# Mutational analysis of a nanobody designed against Rv1608c

A loop phenylalanine, next in sequence to a glutamate, marked the binding site on the putative peroxiredoxin Rv1608c from Mycobacterium tuberculosis. The site also included a leucine-rich stretch flanked by basic residues. All structures and outcomes were computed rather than measured, with each mutation judged by how a model rated the predicted interface.

Target sequence: MKTGDTVADFELPDQTGTPRRLSVLLSDGPVVLFFYPAAMTPGCTKEACHFRDLAKEFAEVRASRVGISTDPVRKQAKFAEVRRFDYPLLSDAQGTVAAQFGVKRGLLGKLMPVKRTTFVIDTDRKVLDVISSEFSMDAHADKALATLRAIRSG

Starting nanobody sequence: DVQLVESGGGLVQPGGSLRLSCAASGRTSSLLAMGWFRQAPGKEREFIGAILLSNGRTYYALSEKGRFTISRDNSKNTLYLQMNSLRPEDTAVYYCAAADLDEEDDDDEFEYWGQGTLVTVSS

This is the structural model for those sequences.
Amino acid sequence: MKTGDTVADFELPDQTGTPRRLSVLLSDGPVVLFFYPAAMTPGCTKEACHFRDLAKEFAEVRASRVGISTDPVRKQAKFAEVRRFDYPLLSDAQGTVAAQFGVKRGLLGKLMPVKRTTFVIDTDRKVLDVISSEFSMDAHADKALATLRAIRSG
Amino acid sequence: DVQLVESGGGLVQPGGSLRLSCAASGRTSSLLAMGWFRQAPGKEREFIGAILLSNGRTYYALSEKGRFTISRDNSKNTLYLQMNSLRPEDTAVYYCAAADLDEEDDDDEFEYWGQGTLVTVSS
């Protein structure tokens, strides 16, 4: 999945078990969808907390923040509760959506089921930006926000 | 680029032990994971297992639990494969491989490969 590609619609449960459909999320504006390898690990916690801490900034550009991993709903719920996330964490337990985005790992999948990758998706389901970084946890939110600010300024 | 050099192969009797080493040099800060493969004569390359460089978690694809252990020395950028209770069917060329952080390839996770070290298990 690259910049300019069109994302097929999908539906996954969030941390409360509530179904979330991409097309419905996009009705409120762009979606920043960030894939993380495993809930409640130090790197994923830092990344997700940074997205949480930038809630006002993403609201100013009318974008939704949406986390996604292959963890089950129950683990996403604990992750959101402990860290007080104010946005959905989607459970892609079968890895189907990760495969759709081209971020599902093969041989390394037991260690890291998905590549740490963030997609900025516009309301027409077009990908505006792709941020890939395994070690720069702040880059995902920072670059996504920069892309959205540049678009809204123009 | 990254260079990987395996060492420690050789002739060993059945039931013996051998430790393989893989020295990584170059742009090693860009690596996500390192792993071991082997290829026996006339067979396809097999994935043995891998270690994440960020946290040291290991995964073993071969069902040879307890016989093979992957470890590393962070201070020396060196990956190890400890092989115990060796059998004639373990005879193969053993390869060290590394996966890059910036790898976008959907099919080929390990970009860097060593030249291999031969392990022969024979009486």

Residues were numbered sequentially along each chain, without an antibody numbering scheme. In the starting model, binder framework residues F37 and F47 lay against target L107, CDR2 met target K110, L111, M112 and F135, and the acidic CDR3 reached target R105 to L108, E134 and F135. Each variant was made from the current lead, initially this starting design.

1. Y59D/A99Y replaced a CDR2 tyrosine that rested on target K110 and L111 and a CDR3 alanine that grazed target L108. The pair was predicted to be damaging, and no reliable binding mode emerged. Lost aromatic packing or crowding at position 99 could have been responsible.

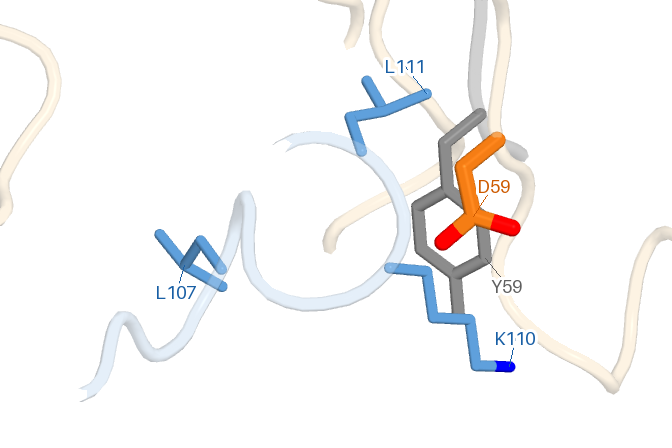
Binder mutation Y59D, with the old side chain in gray, the new one in orange and target L107, K110 and L111 in blue. Each close-up shows one of several predicted models, with close polar atoms joined by dashes; the text counts only contacts that most of the models share.

2. L101R changed a CDR3 leucine that lay against target E134 and F135. It was predicted to be tolerated, with no clear gain, and was not retained. The arginine kept both contacts and added a backbone-to-backbone hydrogen bond with E134, while binder D102 bonded to target S133. Binder R57 lost its bond to the target L111 backbone, which may have offset these gains.

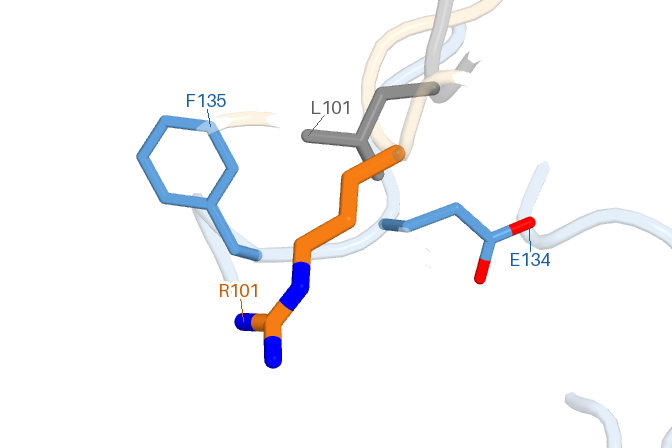
Binder mutation L101R beside target E134 and F135.

3. A33W enlarged a CDR1 alanine in contact with target L108. The modelled interaction became much weaker. The binder could no longer be placed with confidence, suggesting that an indole ring did not fit the space occupied by a methyl group.

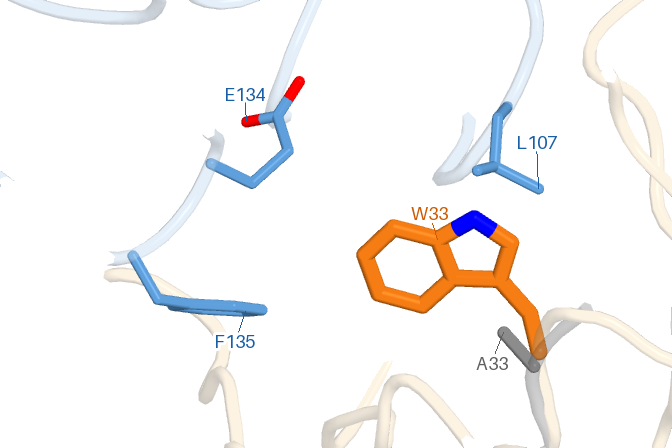
A33W with target L107, E134 and F135, the old binder superimposed on the new pose.

4. T58F/E109G altered a CDR2 threonine at the edge of target L111 and a CDR3 glutamate that formed a salt bridge with target R105 and hydrogen bonds to the backbone of G106, L107 and L108. The variant was predicted to destabilize the complex severely, and its pose was uncertain. Glycine could not supply those side-chain bonds, a plausible cause, although the added phenylalanine may also have contributed.

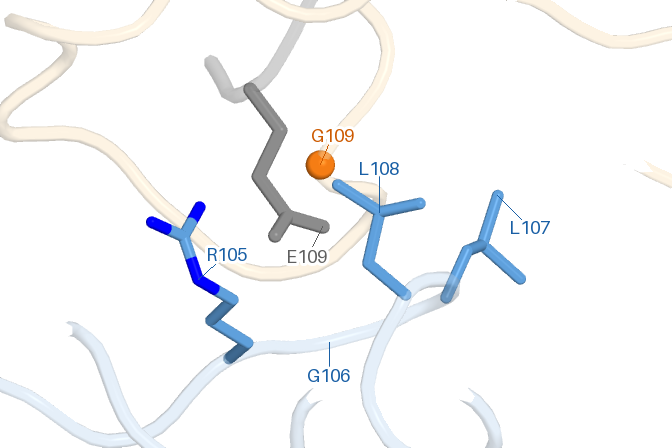
Binder mutation E109G at the target loop from R105 to L108.

5. A33V/E104Y/E109D changed the alanine on target L108, a CDR3 glutamate that brushed target K115, and the glutamate bound to the target loop from R105 to L108. A weaker modelled interaction resulted. With no dependable pose, the possible effects of added bulk, lost charge and shorter reach could not be separated.

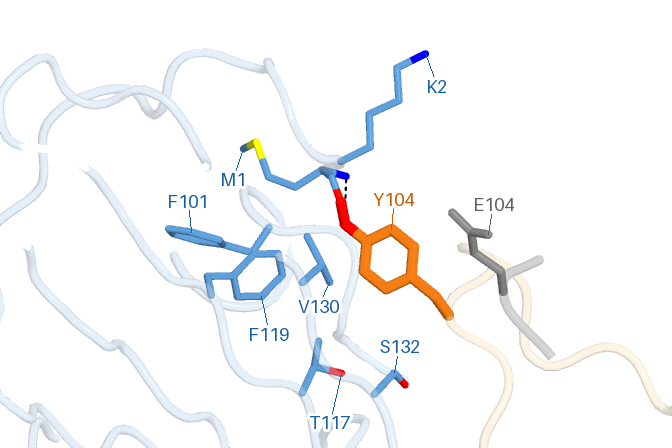
Binder mutation E104Y among target residues including K2, F101, F119 and S132.

6. Y59E/D106W replaced the tyrosine on target K110 and L111 and a CDR3 aspartate in marginal contact with target G102. This combination was predicted to be damaging and left the binding mode unresolved. Both variants with an acid at binder position 59 had thus fared poorly, consistent with a need for ring packing, though neither isolated that change.

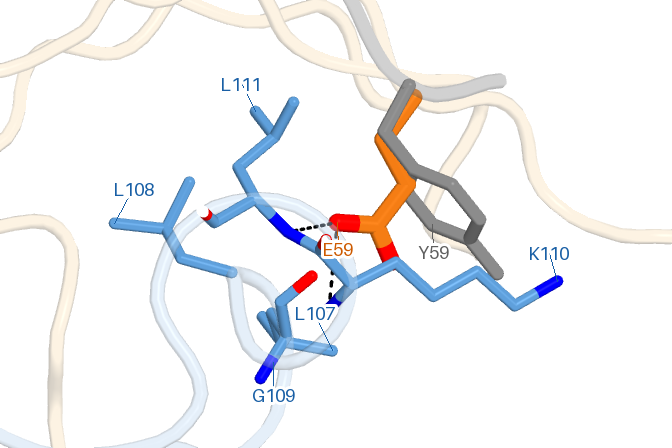
Binder mutation Y59E near target residues L107 to L111.

7. I51F/E104D/F110V involved a CDR2 isoleucine without persistent target contact, the glutamate near target K115, and a CDR3 phenylalanine seated on target L107 and L108. The predicted damage was large, and no convincing pose was found. Valine may have covered the two leucines too poorly, or the larger residue 51 may have disturbed CDR2.

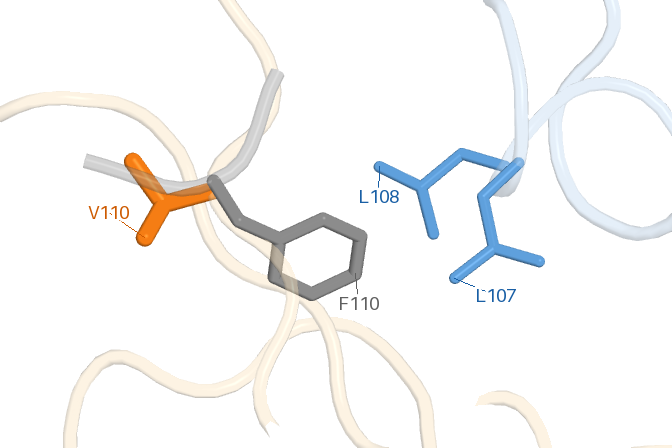
Binder mutation F110V beside target L107 and L108.

8. L31S/T58A/D102E changed the threonine bordering target L111 and two residues, in CDR1 and CDR3, that had no consistent target partner. The modelled interaction grew stronger, and this variant became the current lead. Binder S31 now touched target F135, while binder E102 hydrogen-bonded to target S133 and the backbone of E134 and F135. Binder A58 stayed peripheral, and L32 lost contact with target M112. The longer acid probably reached the loop more easily, although the three mutations were assessed together.

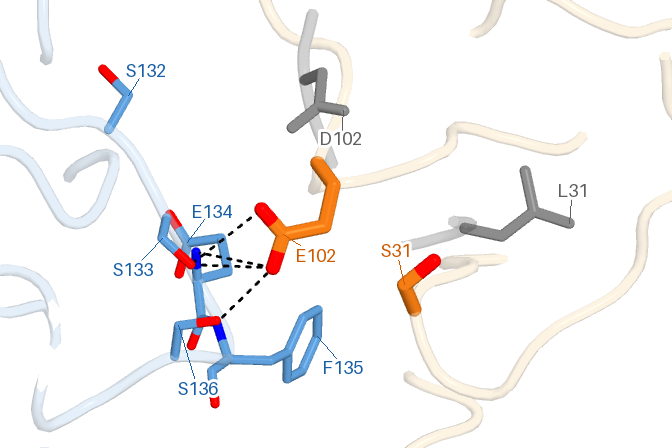
Binder mutations D102E and L31S at the target segment from S132 to S136.

9. A99V/E109D replaced an alanine that now lacked steady contact and the glutamate bonded to the backbone of target G106 to L108. The pair was predicted to be advantageous and was carried forward. Binder V99 only grazed target L108, and D109 only grazed target L107, so the contacts did not explain the gain. E109D had also appeared in variant 5, suggesting that its companions or the different background accounted for that loss.

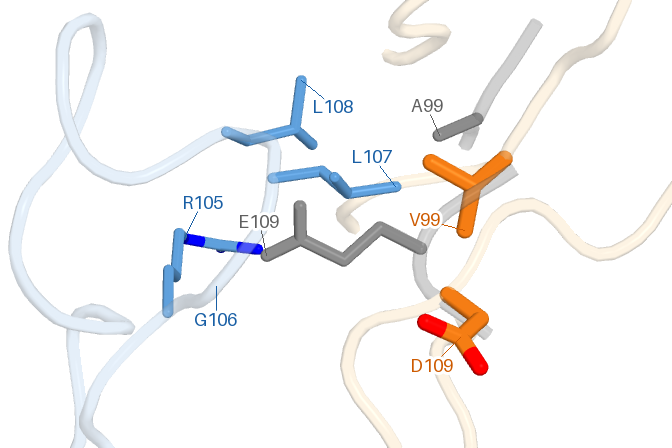
Binder mutations E109D and A99V with target R105 to L108.

10. S54F changed a CDR2 serine lying against target F135. It was predicted to stabilize the complex and joined the current lead. The new ring retained the F135 contact, although binder L101 lost a contact with target M112. A broader nonpolar surface against the target phenylalanine was the likely benefit.

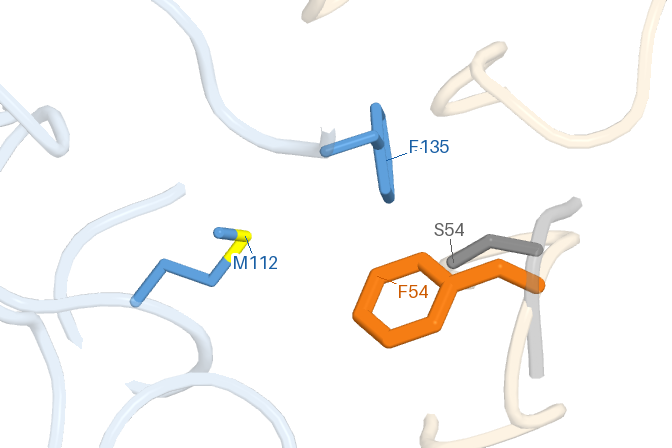
Binder mutation S54F beside target M112 and F135.

11. A58T/V99L/E102D altered two residues in light contact with target L111 and L108, respectively, and the glutamate bonded to target S133 to F135. The modelled interaction weakened. Binder D102 kept the bond to the target E134 backbone but lacked those to S133 and F135. Elsewhere, a salt bridge from binder E104 to target R105 disappeared, and one from binder D105 to target K115 formed. The shorter reach of aspartate was a reasonable explanation, though L99 might also have shifted the packing near target L108.

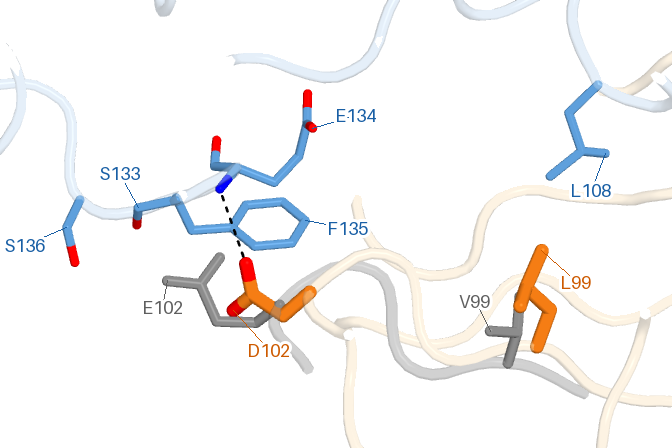
Binder mutations E102D and V99L with target L108 and S133 to S136.

12. L101F/D108E replaced the leucine on target E134 and F135 and a CDR3 aspartate that skimmed target G106. Strong destabilization was predicted. Binder F101 contacted target R105, L108, M112 and E134 but no longer F135, and binder E108 found no stable partner. The ring may have been too bulky to sit where leucine had, and touching more residues brought no net benefit.

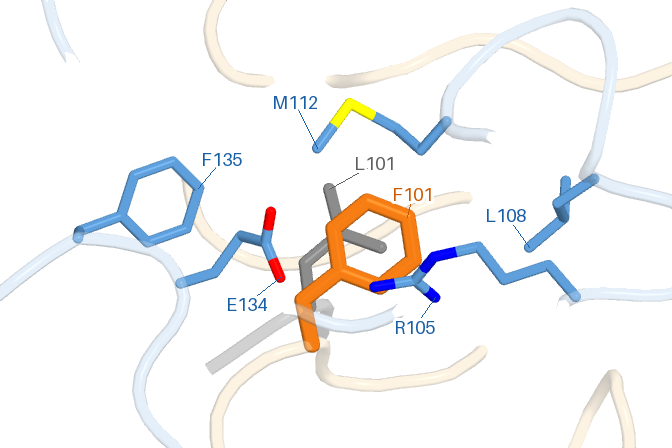
Binder mutation L101F among target R105, L108, M112, E134 and F135.

13. F54V/L101W changed two residues that met target F135, the second also touching E134. The variant was predicted to be highly damaging and yielded no trustworthy pose. Removing the ring at position 54 and overfilling position 101 were both plausible causes.

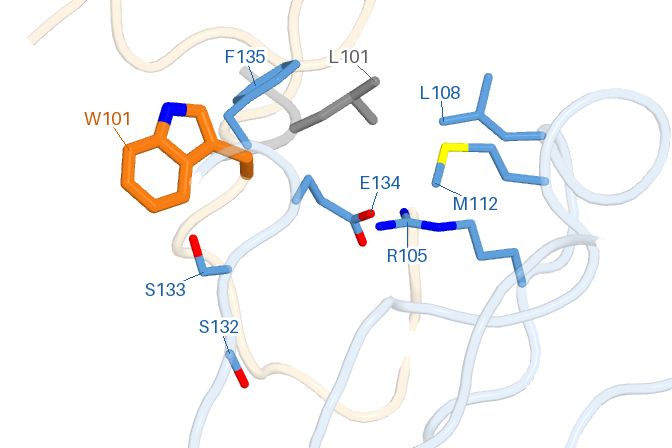
Binder mutation L101W with target R105, L108, M112 and S132 to F135.

14. D106E lengthened a CDR3 aspartate that now lightly touched target K115. The modelled interaction was essentially unchanged, and the mutation was not kept. Binder E106 formed a salt bridge with target K2 and a backbone hydrogen bond to K115, and binder D108 paired with target R105. Binder E102, however, lost its bond to the target F135 backbone. That loss, or the modest worth of solvent-exposed ion pairs, may have limited the effect.

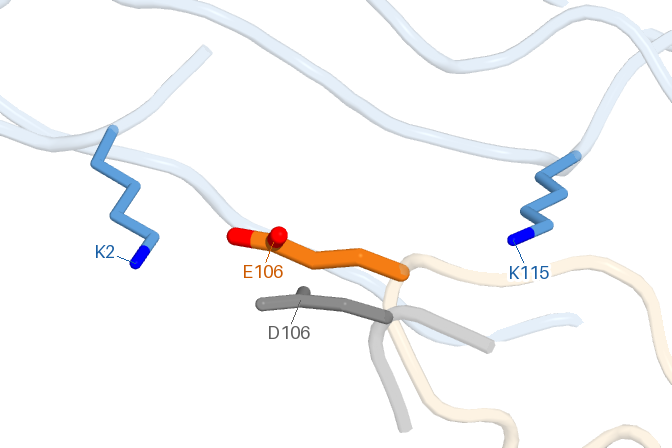
Binder mutation D106E with target K2 and K115.

15. D108H replaced the aspartate at the fringe of target G106. It was predicted to be slightly advantageous and entered the current lead. The histidine made no lasting target contact, but binder D106 gained a salt bridge with target K115. Removing one charge from a run of acids may have eased repulsion within CDR3.

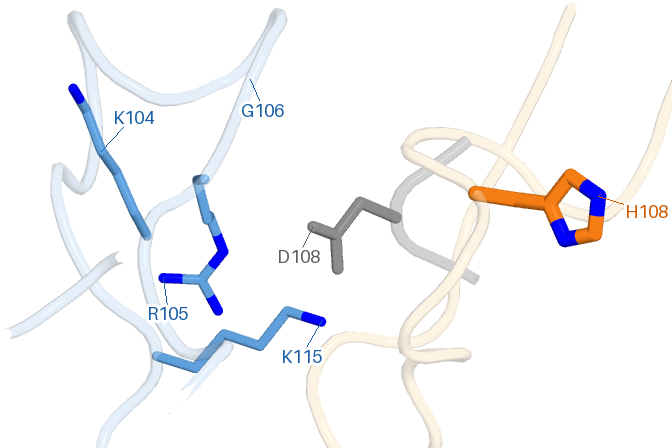
Binder mutation D108H near target K104, R105, G106 and K115.

16. E102S shortened the glutamate that hydrogen-bonded to target S133 and the backbone of E134 and F135. The mutation was predicted to destabilize the complex. Serine kept only the packing against F135, and binder L101, E104 and D105 also lost contacts. In agreement with variants 8 and 11, this single change suggested that the position needed the reach of glutamate.

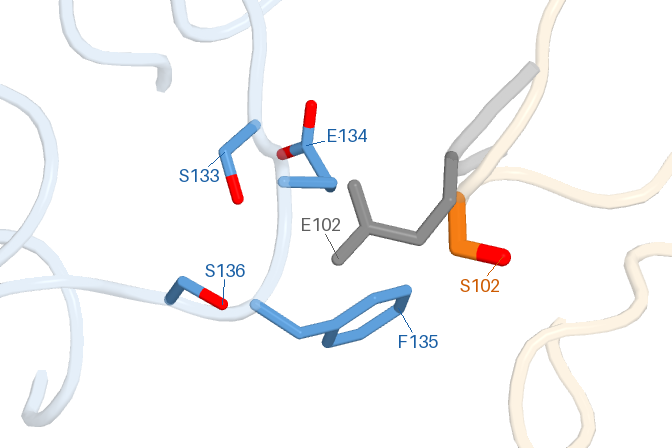
Binder mutation E102S at the target loop from S133 to S136.

17. F54V/D109L replaced the phenylalanine, by now against target M112 and F135, and the aspartate, by now bonded to the backbone of target G106 and L107. The modelled interaction became far weaker. Binder V54 retained only F135, L109 had no steady contact, and binder A33, F37 and R57 lost their packing on target L108, L107 and L111, respectively. A smaller side chain at 54 and the loss of a hydrogen-bond acceptor at 109 could each have loosened the interface.

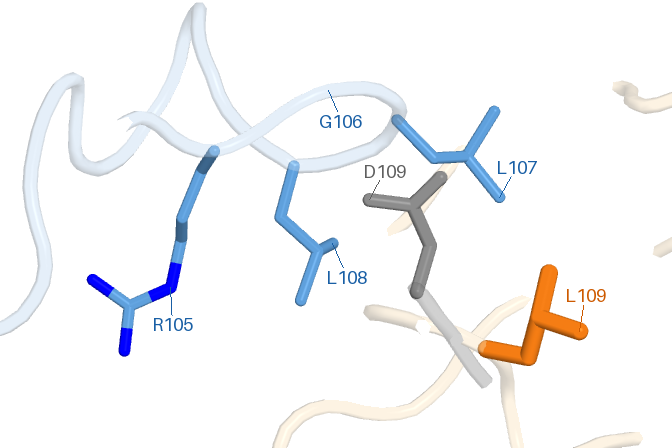
Binder mutation D109L beside target R105 to L108.

Variant 15 was the best design overall, carrying L31S/S54F/T58A/A99V/D102E/D108H/E109D. Its interface was modelled with confidence, and its predicted interaction was far stronger than that of the starting nanobody.

Final sequence: DVQLVESGGGLVQPGGSLRLSCAASGRTSSSLAMGWFRQAPGKEREFIGAILLFNGRAYYALSEKGRFTISRDNSKNTLYLQMNSLRPEDTAVYYCAAVDLEEEDDDHDFEYWGQGTLVTVSS

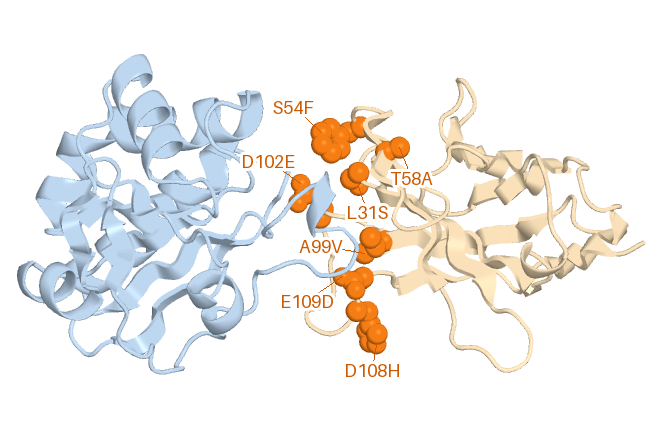
The final complex, with the target in pale blue, the binder in pale orange and side chains that differ from the start as orange spheres.

Around target F135, the predictions favored nonpolar packing combined with hydrogen bonds to the loop. The clearest evidence supported phenylalanine at binder position 54 and glutamate at 102, each tested by a single mutation. Leucine or the flexible arginine suited binder position 101, whereas both variants with an aromatic residue there fared badly, each alongside another mutation.

On the leucine-rich stretch, the favored models covered target L107 and L108 with binder A33, F37, F47 and F110, and target L111 with binder L52, R57 and Y59. They kept an acid at binder position 109 to bond with the target backbone. Binder E104 and D106 paired with target R105 and K115, although extra salt bridges did not reliably help. The predictions argued directly against tryptophan at binder position 33 and serine at 102. Less certainly, because the mutations came in combinations, they also disfavored acids at 59, valine at 54 or 110, and glycine or leucine at 109.